The target was a bacterial protein containing a HipA N-terminal subdomain 1, and the sequence used may represent a single domain of it.

Target sequence: MKNGKFNTNDVKHTCENKLSIKFRNTKECNGWVIFNNVKLSRVTVPLGRKPIPPKTYKNMANQLHLTVDEFDDLLECPLTADKYFKLLRGRGVVK

The binder was an 85-residue minibinder that began as: MSAFYRRILEKVRSDPEFRRKAKEAMMIAYGIDDPKELEGVGDPALAMEVYQLFSGSPEKGVKAFAKAMGVSEKEVRALMKELQQ

The two are predicted to dock like this:
Amino acid sequence: MKNGKFNTNDVKHTCENKLSIKFRNTKECNGWVIFNNVKLSRVTVPLGRKPIPPKTYKNMANQLHLTVDEFDDLLECPLTADKYFKLLRGRGVVK
Amino acid sequence: MSAFYRRILEKVRSDPEFRRKAKEAMMIAYGIDDPKELEGVGDPALAMEVYQLFSGSPEKGVKAFAKAMGVSEKEVRALMKELQQ
């Protein structure tokens, strides 16, 4: 778990750039992963540029239907958008 | 994924009233005023949100579900305990 390497802005930026999430700010930044007009994942990112506690980091990974290790890979590089949707298809999240 | 998540997903898929009430509970718990925000939500995403409400925020989740379902918090806790089996 590499939660100490990434702040909340890093997560938001990755979600926007890799997963095309459009965040809306209510009490937090909230956005959806959408594929073929289906909302597959809801992601909640705390406002600002803050450290991420381990529990919050794991919750974000779970929201994206990822293990913590796969979430690390999403934030660092090797997990591309195409690989992400392939994983979700194998898990029955996407048909 | 956990056995708890998978049972929530099965409940969402097999029980249309529970699915409707789960969306309503999400709106209550998250302060969502516009039901259009939940249009197009897939069953796995809805099940994940229910899972996180009960696993991470059980007081909030139970309260929201009790209000959505029109039942007591005790009844919601009993349902969640059953799904955790």
């Amino acid at each position: 778990m590499k939660n100490g390497k990434f702040n909340t802005n890093d997560v938001k930026h990755t979600c926007e750039n890799k997963l095309s999430i459009k965040f809306r700010n209510t009490k937090e930044c909230n956005g959806w992963v959408i594929f073929n007009n289906v909302k597959l994942s809801r992601v909640t990112v705390p406002l600002g540029r803050k450290p991420i506690p381990p529990k919050t980091y794991k919750n974000m990974a779970n929201q994206l239907h990822l293990t913590v290790d796969e979430f690390d890979d999403l934030l660092e590089c090797p997990l591309t958008a195409d690989k992400y949707f392939k994983l979700l298809r194998g898990r029955g999240v996407v048909k | 994924m956990s056995a708890f998540y998978r049972r929530i997903l099965e409940k969402v898929r097999s029980d249309p009233e529970f699915r409707r009430k789960a969306k309503e509970a999400m709106m209550i718990a998250y302060g969502i005023d516009d039901p259009k925000e939940l249009e197009g939500v897939g069953d796995p995403a809805l099940a994940m949100e229910v899972y996180q409400l009960f696993s991470g925020s059980p007081e909030k989740g139970v309260k929201a579900f009790a209000k959505a379902m029109g039942v007591s918090e005790k009844e919601v806790r009993a349902l969640m305990k059953e799904l955790q089996q």

The target site comprised strand residues (Trp32 and Val38 through Arg42), helix residues (Lys55, Asn59, Asn62, Gln63 and Arg91) and loop residues (Arg24, Asn37, His65, Gly92 and Val93). All structures and binding outcomes described here came from a model, and none was measured. Each round applied substitutions to the best binder so far, called the template, and was judged against it.

Round 1 introduced M1K+Y5W+E37D. The binder's N-terminal Met1 had rested against target His65, Tyr5 in helix 1 had grazed the same residue, and loop residue Glu37 had formed a backbone hydrogen bond to target Lys39. Predicted binding was weaker, and the template was kept. The variant could not be placed reliably on the target, and no single substitution could be blamed.

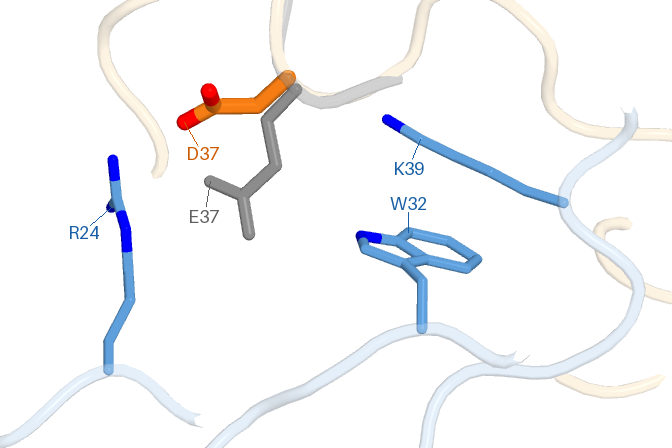
E37D near target Arg24, Trp32 and Lys39, with the old side chain in gray, the new one in orange and target residues in blue. Each close-up shows one of several predicted models, with close polar atoms joined by dashes; a bond that most other predictions lack is treated as absent in the text.

Round 2 tested E37D+G40K, at two loop positions that hydrogen-bonded to target Lys39, Gly40 doing so backbone to backbone. The variant was predicted to bind more weakly and was dropped. Its placement was uncertain. Aspartate has less reach than glutamate, and a lysine beside target Lys39 might be repelled, but neither effect was isolated.

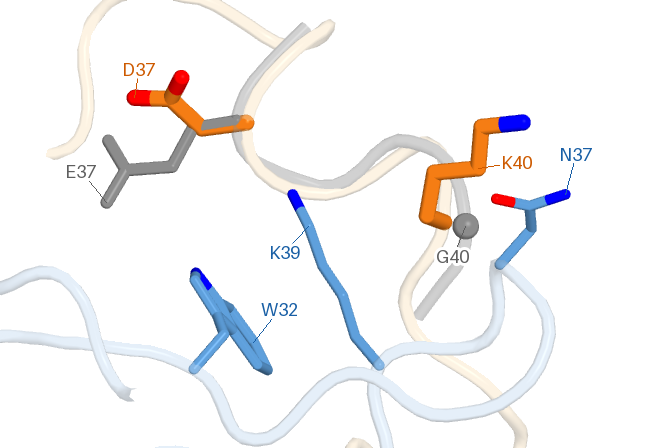
G40K and E37D, overlaid on the template's pose, with target Trp32, Asn37 and Lys39.

In round 3, E39Q+V41I altered the same loop, where Glu39 had a backbone hydrogen bond to target Lys39 and Val41 lay against target Trp32 and Lys39. Predicted affinity was essentially unchanged, so the template stood. Gln39 kept the bond, suggesting that it needed no negative charge, and Ile41 touched only Trp32.

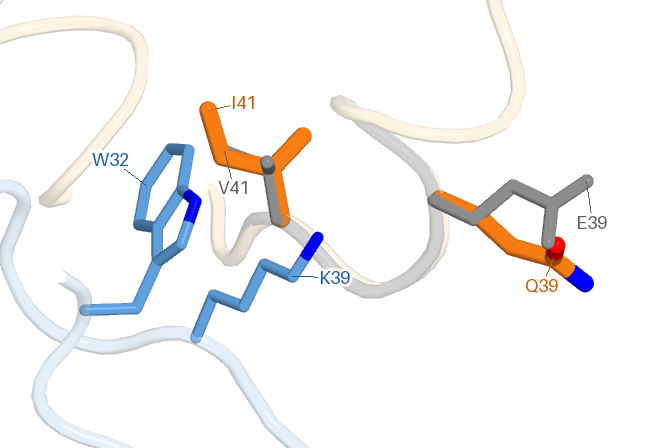
V41I and E39Q beside target Trp32 and Lys39.

Round 4 made the single substitution E49Y in helix 3, where the glutamate had leaned on target Arg42. Predicted affinity decreased sharply, and the tyrosine was rejected. No dependable binding geometry emerged. A bulky, neutral ring was probably a poor replacement for a flexible acid next to a positively charged arginine.

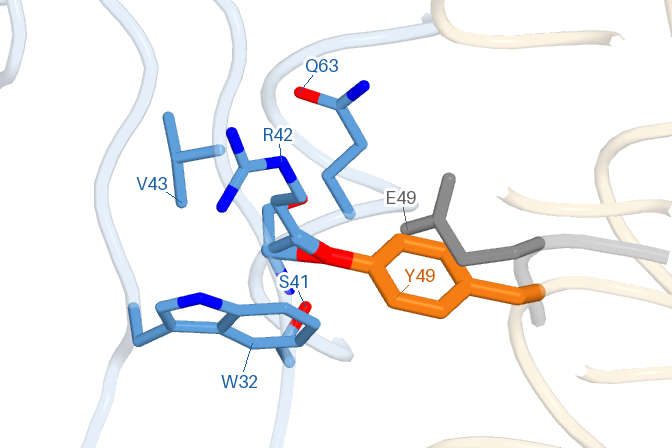
E49Y among target Trp32, Ser41, Arg42, Val43 and Gln63.

Round 5 combined M26I+K36Q+E49D. Met26 in helix 2 had brushed target Trp32 and Arg42, loop residue Lys36 had marginal contact with target Lys39, and Glu49 had adjoined Arg42. This variant was predicted to bind more weakly and was set aside. The model gave it no clear position. Since aspartate preserved the charge, length may also have mattered at position 49, although the other substitutions could have been responsible.

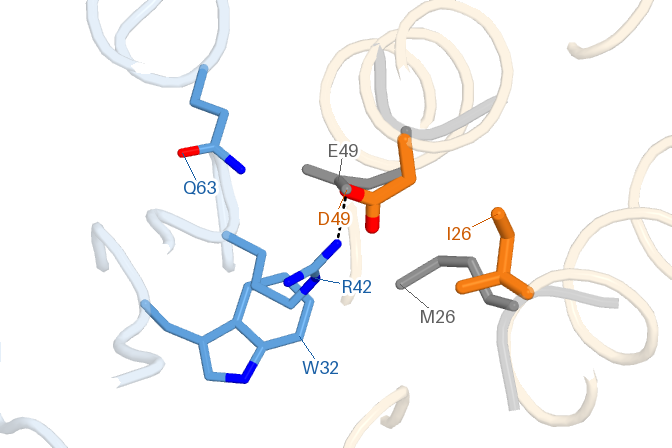
E49D and M26I with target Trp32, Arg42 and Gln63.

Round 6 tested P44H at the start of helix 3, where the proline had touched target Val93. Predicted binding was stronger, and the variant became the template. His44 contacted the same valine. The larger ring may have covered that nonpolar side chain better, but no new partner appeared to explain the gain.

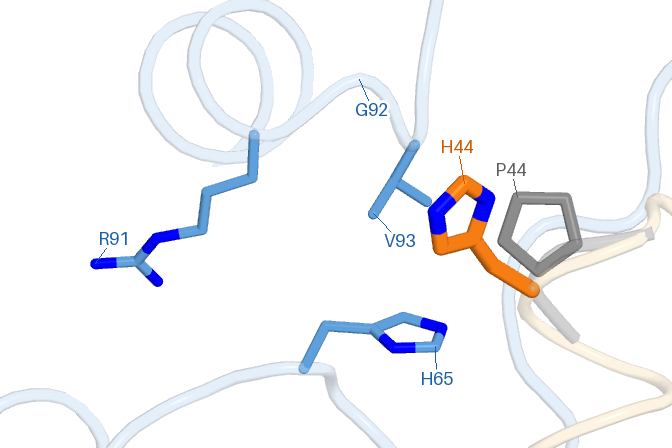
P44H near target His65, Arg91, Gly92 and Val93.

Round 7 introduced Y30W+K36Y+V41A. Tyr30 in helix 2 had lain against target Arg42, Lys36 had skimmed target Lys39, and Val41 had met target Trp32 and Lys39. Predicted affinity stayed about level, and nothing was carried forward. Trp30 still lay on Arg42, Tyr36 remained peripheral, and Ala41 kept only Trp32, to which binder Glu37 gained a hydrogen bond. These small gains and losses may have offset one another.

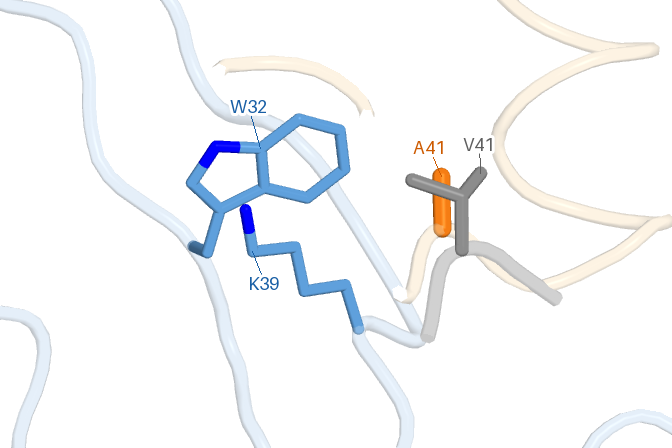
V41A next to target Trp32 and Lys39.

In round 8, M1T replaced the terminal methionine that had rested on target His65. The variant was predicted to bind about as tightly as the template, which was retained. Thr1 made no lasting contact with the target, implying that the methionine's contact contributed little.

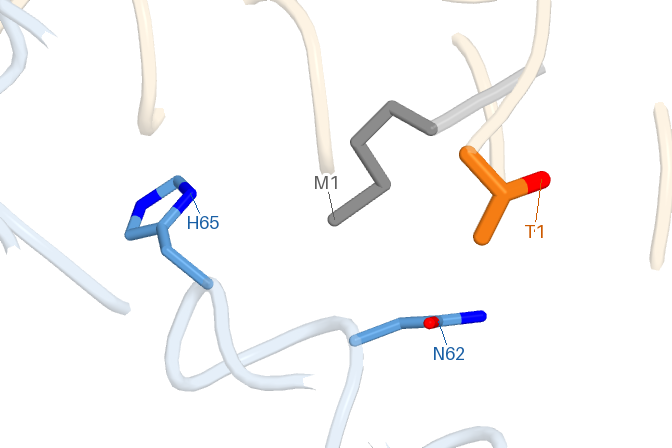
M1T with target Asn62 and His65.

Round 9 applied E37Q+A45Y. In this template, Glu37 formed a salt bridge with target Arg24 as well as its backbone bond to Lys39, and Ala45 in helix 3 sat against target Leu40. Predicted binding was much weaker, and the pair was discarded. The complex could not be modelled with confidence. Glutamine cannot form the salt bridge, and tyrosine may have crowded a space suited to alanine; either or both could have caused the loss.

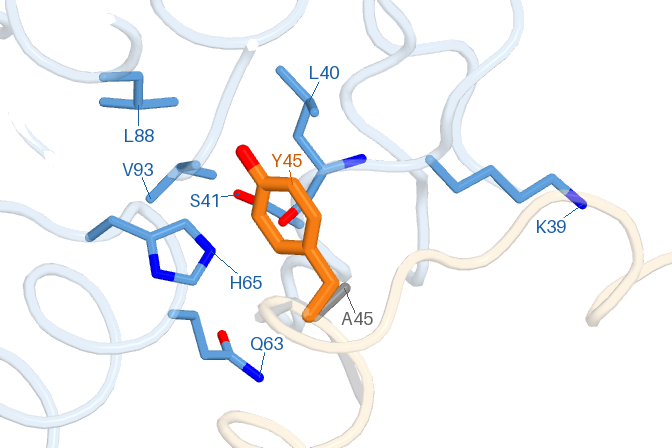
A45Y, overlaid on the template's pose, with target Lys39, Leu40, Ser41, Gln63, His65, Leu88 and Val93.

Round 10 tested G42A+Q52L. Loop residue Gly42 had bonded backbone to backbone with target Lys39, while Gln52 in helix 3 had touched target Asn59 and hydrogen-bonded to its backbone. Predicted affinity increased, and both substitutions entered the template. Ala42 kept the backbone bond and added contact with target Leu40, which binder Ala45 no longer touched. Leu52 gave up the hydrogen bond but lay across target Asn59 and Gln63. Binder Glu37 and Glu49 also gained hydrogen bonds to target Trp32 and Gln63, respectively. Closer nonpolar packing was a plausible cause, though the two substitutions were not tested separately.

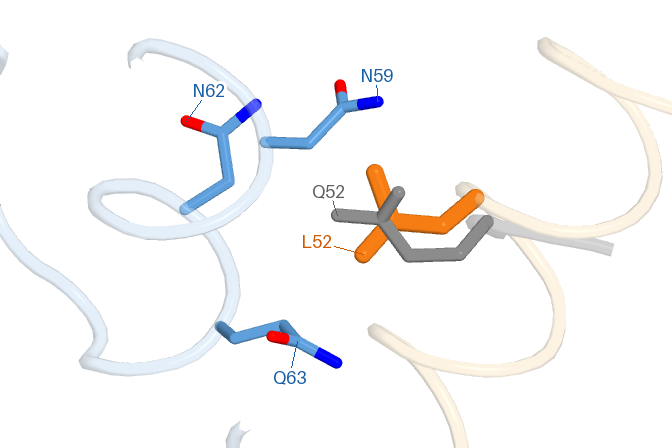
Q52L beside target Asn59, Asn62 and Gln63.

Round 11 brought together Y30W+G40F+V41A. Tyr30 had contacted target Arg42, Gly40 had paired with the backbone of target Lys39, and Val41 had touched Trp32 and Lys39. The variant was predicted to bind far more weakly and was not kept. With no reliable model of the complex, the contacts offered no explanation.

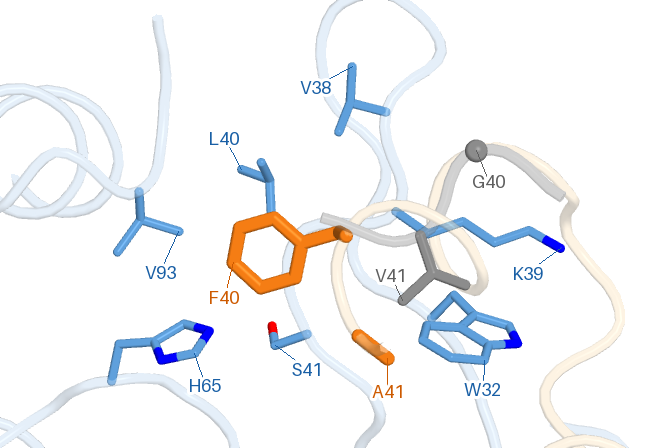
G40F and V41A, overlaid on the template's pose, with target Trp32, Val38, Lys39, Leu40, Ser41, His65 and Val93.

Round 12 used Y30W+G40F, again replacing the tyrosine on target Arg42 and the glycine bonded to target Lys39. There was little change in predicted affinity, and the template remained. Trp30 reached both Trp32 and Arg42 of the target, Phe40 preserved the backbone bond, and binder Lys36 gained a backbone bond to Lys39. Position 40 therefore appeared to act through its main chain and did not require glycine.

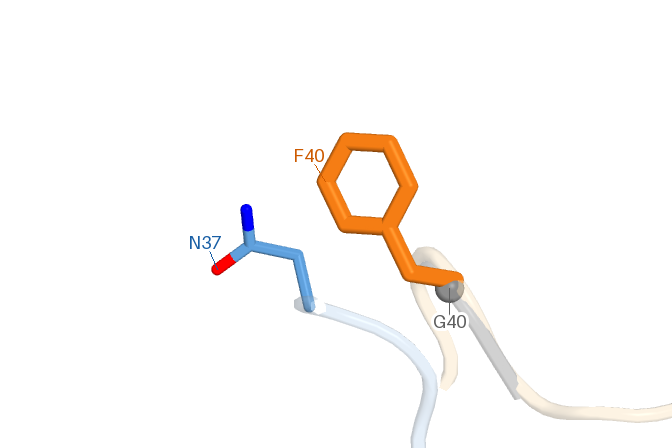
G40F near target Asn37.

Round 13 examined V41A alone, shortening the side chain that lay on target Trp32 and Lys39. Predicted binding was neither stronger nor weaker, and the substitution was not adopted. Ala41 retained Trp32, while binder Asp34 gained a salt bridge with target Arg24 and binder Glu39 a backbone bond to Lys39. Both parts of the round 11 combination were thus tolerated separately.

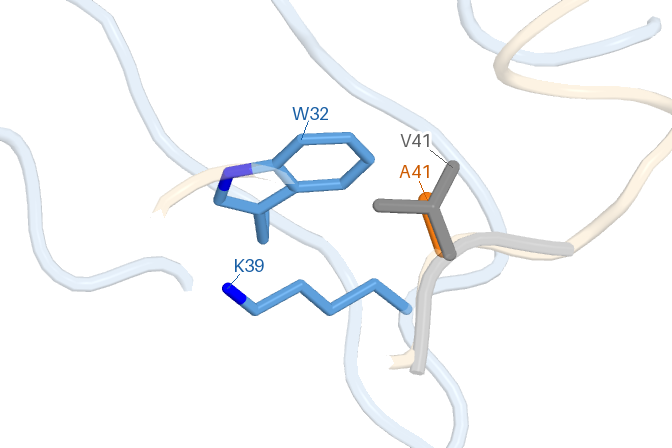
V41A with target Trp32 and Lys39.

Round 14 introduced R13L+Y30W+V41A. Arg13 in helix 1 had no persistent target contact, Tyr30 had adjoined target Arg42, and Val41 had met Trp32 and Lys39. The variant was predicted to bind more tightly and became the template. Leu13 also made no steady contact, Trp30 lay against Arg42, and Ala41 against Trp32. Binder Lys36 and Glu39 gained backbone bonds to target Lys39, and the salt bridge with Arg42 passed from binder Glu49 to Glu37. The loop may have settled more closely on the target strand, perhaps helped indirectly by Leu13, but no substitution could be credited alone.

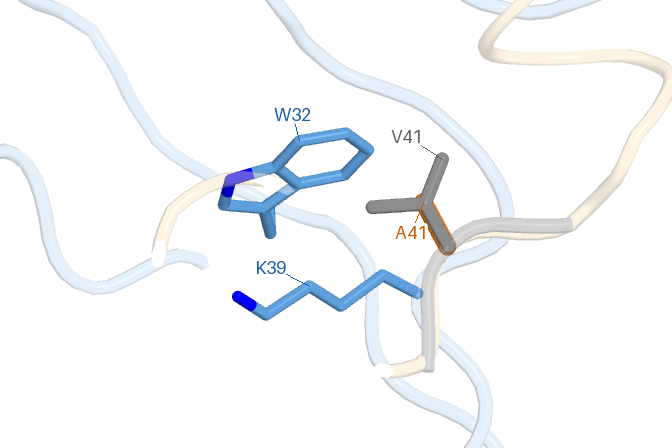
V41A alongside target Trp32 and Lys39.

Round 15 applied G40F to this template, at the glycine paired with the backbone of target Lys39. Predicted affinity held roughly steady, and glycine was retained. Phe40 kept the backbone bond. Binder Glu49 regained its salt bridge with target Arg42, while Glu39 lost its bond to Lys39 and Ala45 its contact with Trp32. This variant contained all three round 11 substitutions, so they were not inherently incompatible.

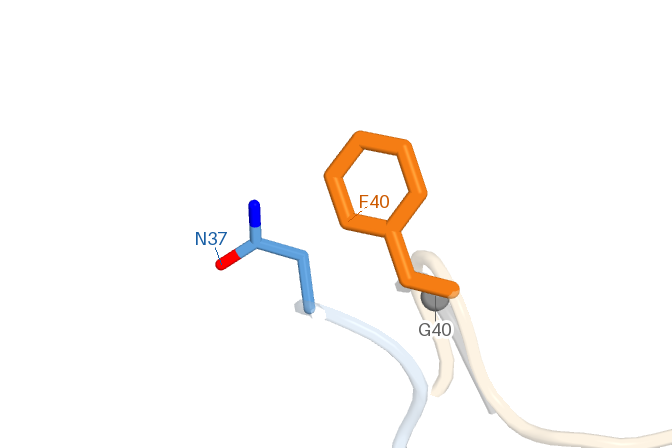
G40F beside target Asn37.

Round 16 changed helix 3 with A45R+M48F+E49A. Ala45 had touched target Trp32, Met48 had rested on target Asn62, and Glu49 had contacted Arg42 and hydrogen-bonded to Gln63. Predicted affinity decreased greatly, and the variant was rejected. No trustworthy arrangement with the target was found. Added bulk, a new positive charge near a basic surface and loss of the glutamate were all possible causes.

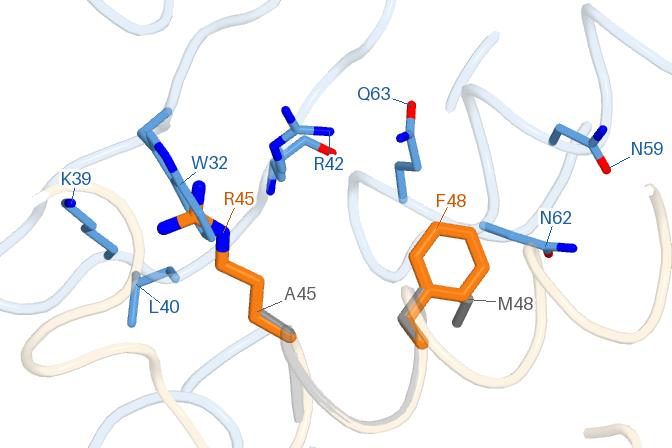
A45R and M48F, overlaid on the template's pose, with target Trp32, Lys39, Leu40, Arg42, Asn59, Asn62 and Gln63.

The best design overall came from round 14 and carried R13L+Y30W+V41A+G42A+P44H+Q52L. Its interface was modelled with confidence, and its predicted binding was much stronger than that of the starting design.

Final sequence: MSAFYRRILEKVLSDPEFRRKAKEAMMIAWGIDDPKELEGAADHALAMEVYLLFSGSPEKGVKAFAKAMGVSEKEVRALMKELQQ

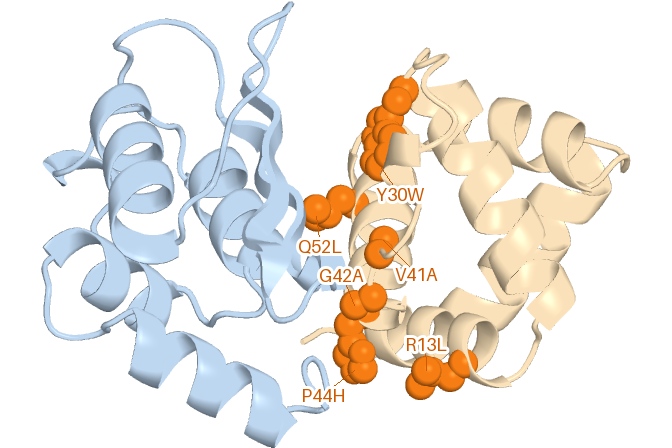
The final complex, with the target in pale blue, the binder in pale orange and side chains that differ from the start as orange spheres.

Overall, the predictions favored a binder loop, spanning residues 36 to 42, that made backbone hydrogen bonds to target Lys39. Side chains could vary at positions 39 to 41, and the best design placed small alanines at 41 and 42 against target Trp32 and Leu40. Two glutamates complemented the target's arginines: binder Glu37 bridged Arg24 and Arg42, and Glu49 lay against Arg42 while bonding to Gln63. The favored packing residues were an aromatic at 30 on target Arg42, histidine at 44 on Val93, and leucine at 52 on Asn59 and Gln63, alongside the original Met48 on Asn62. Binder Met1 appeared dispensable.

The predictions argued against shortening or neutralizing either glutamate and against large side chains at position 45. Every such variant was predicted to bind more weakly, although only E49Y was tested on its own.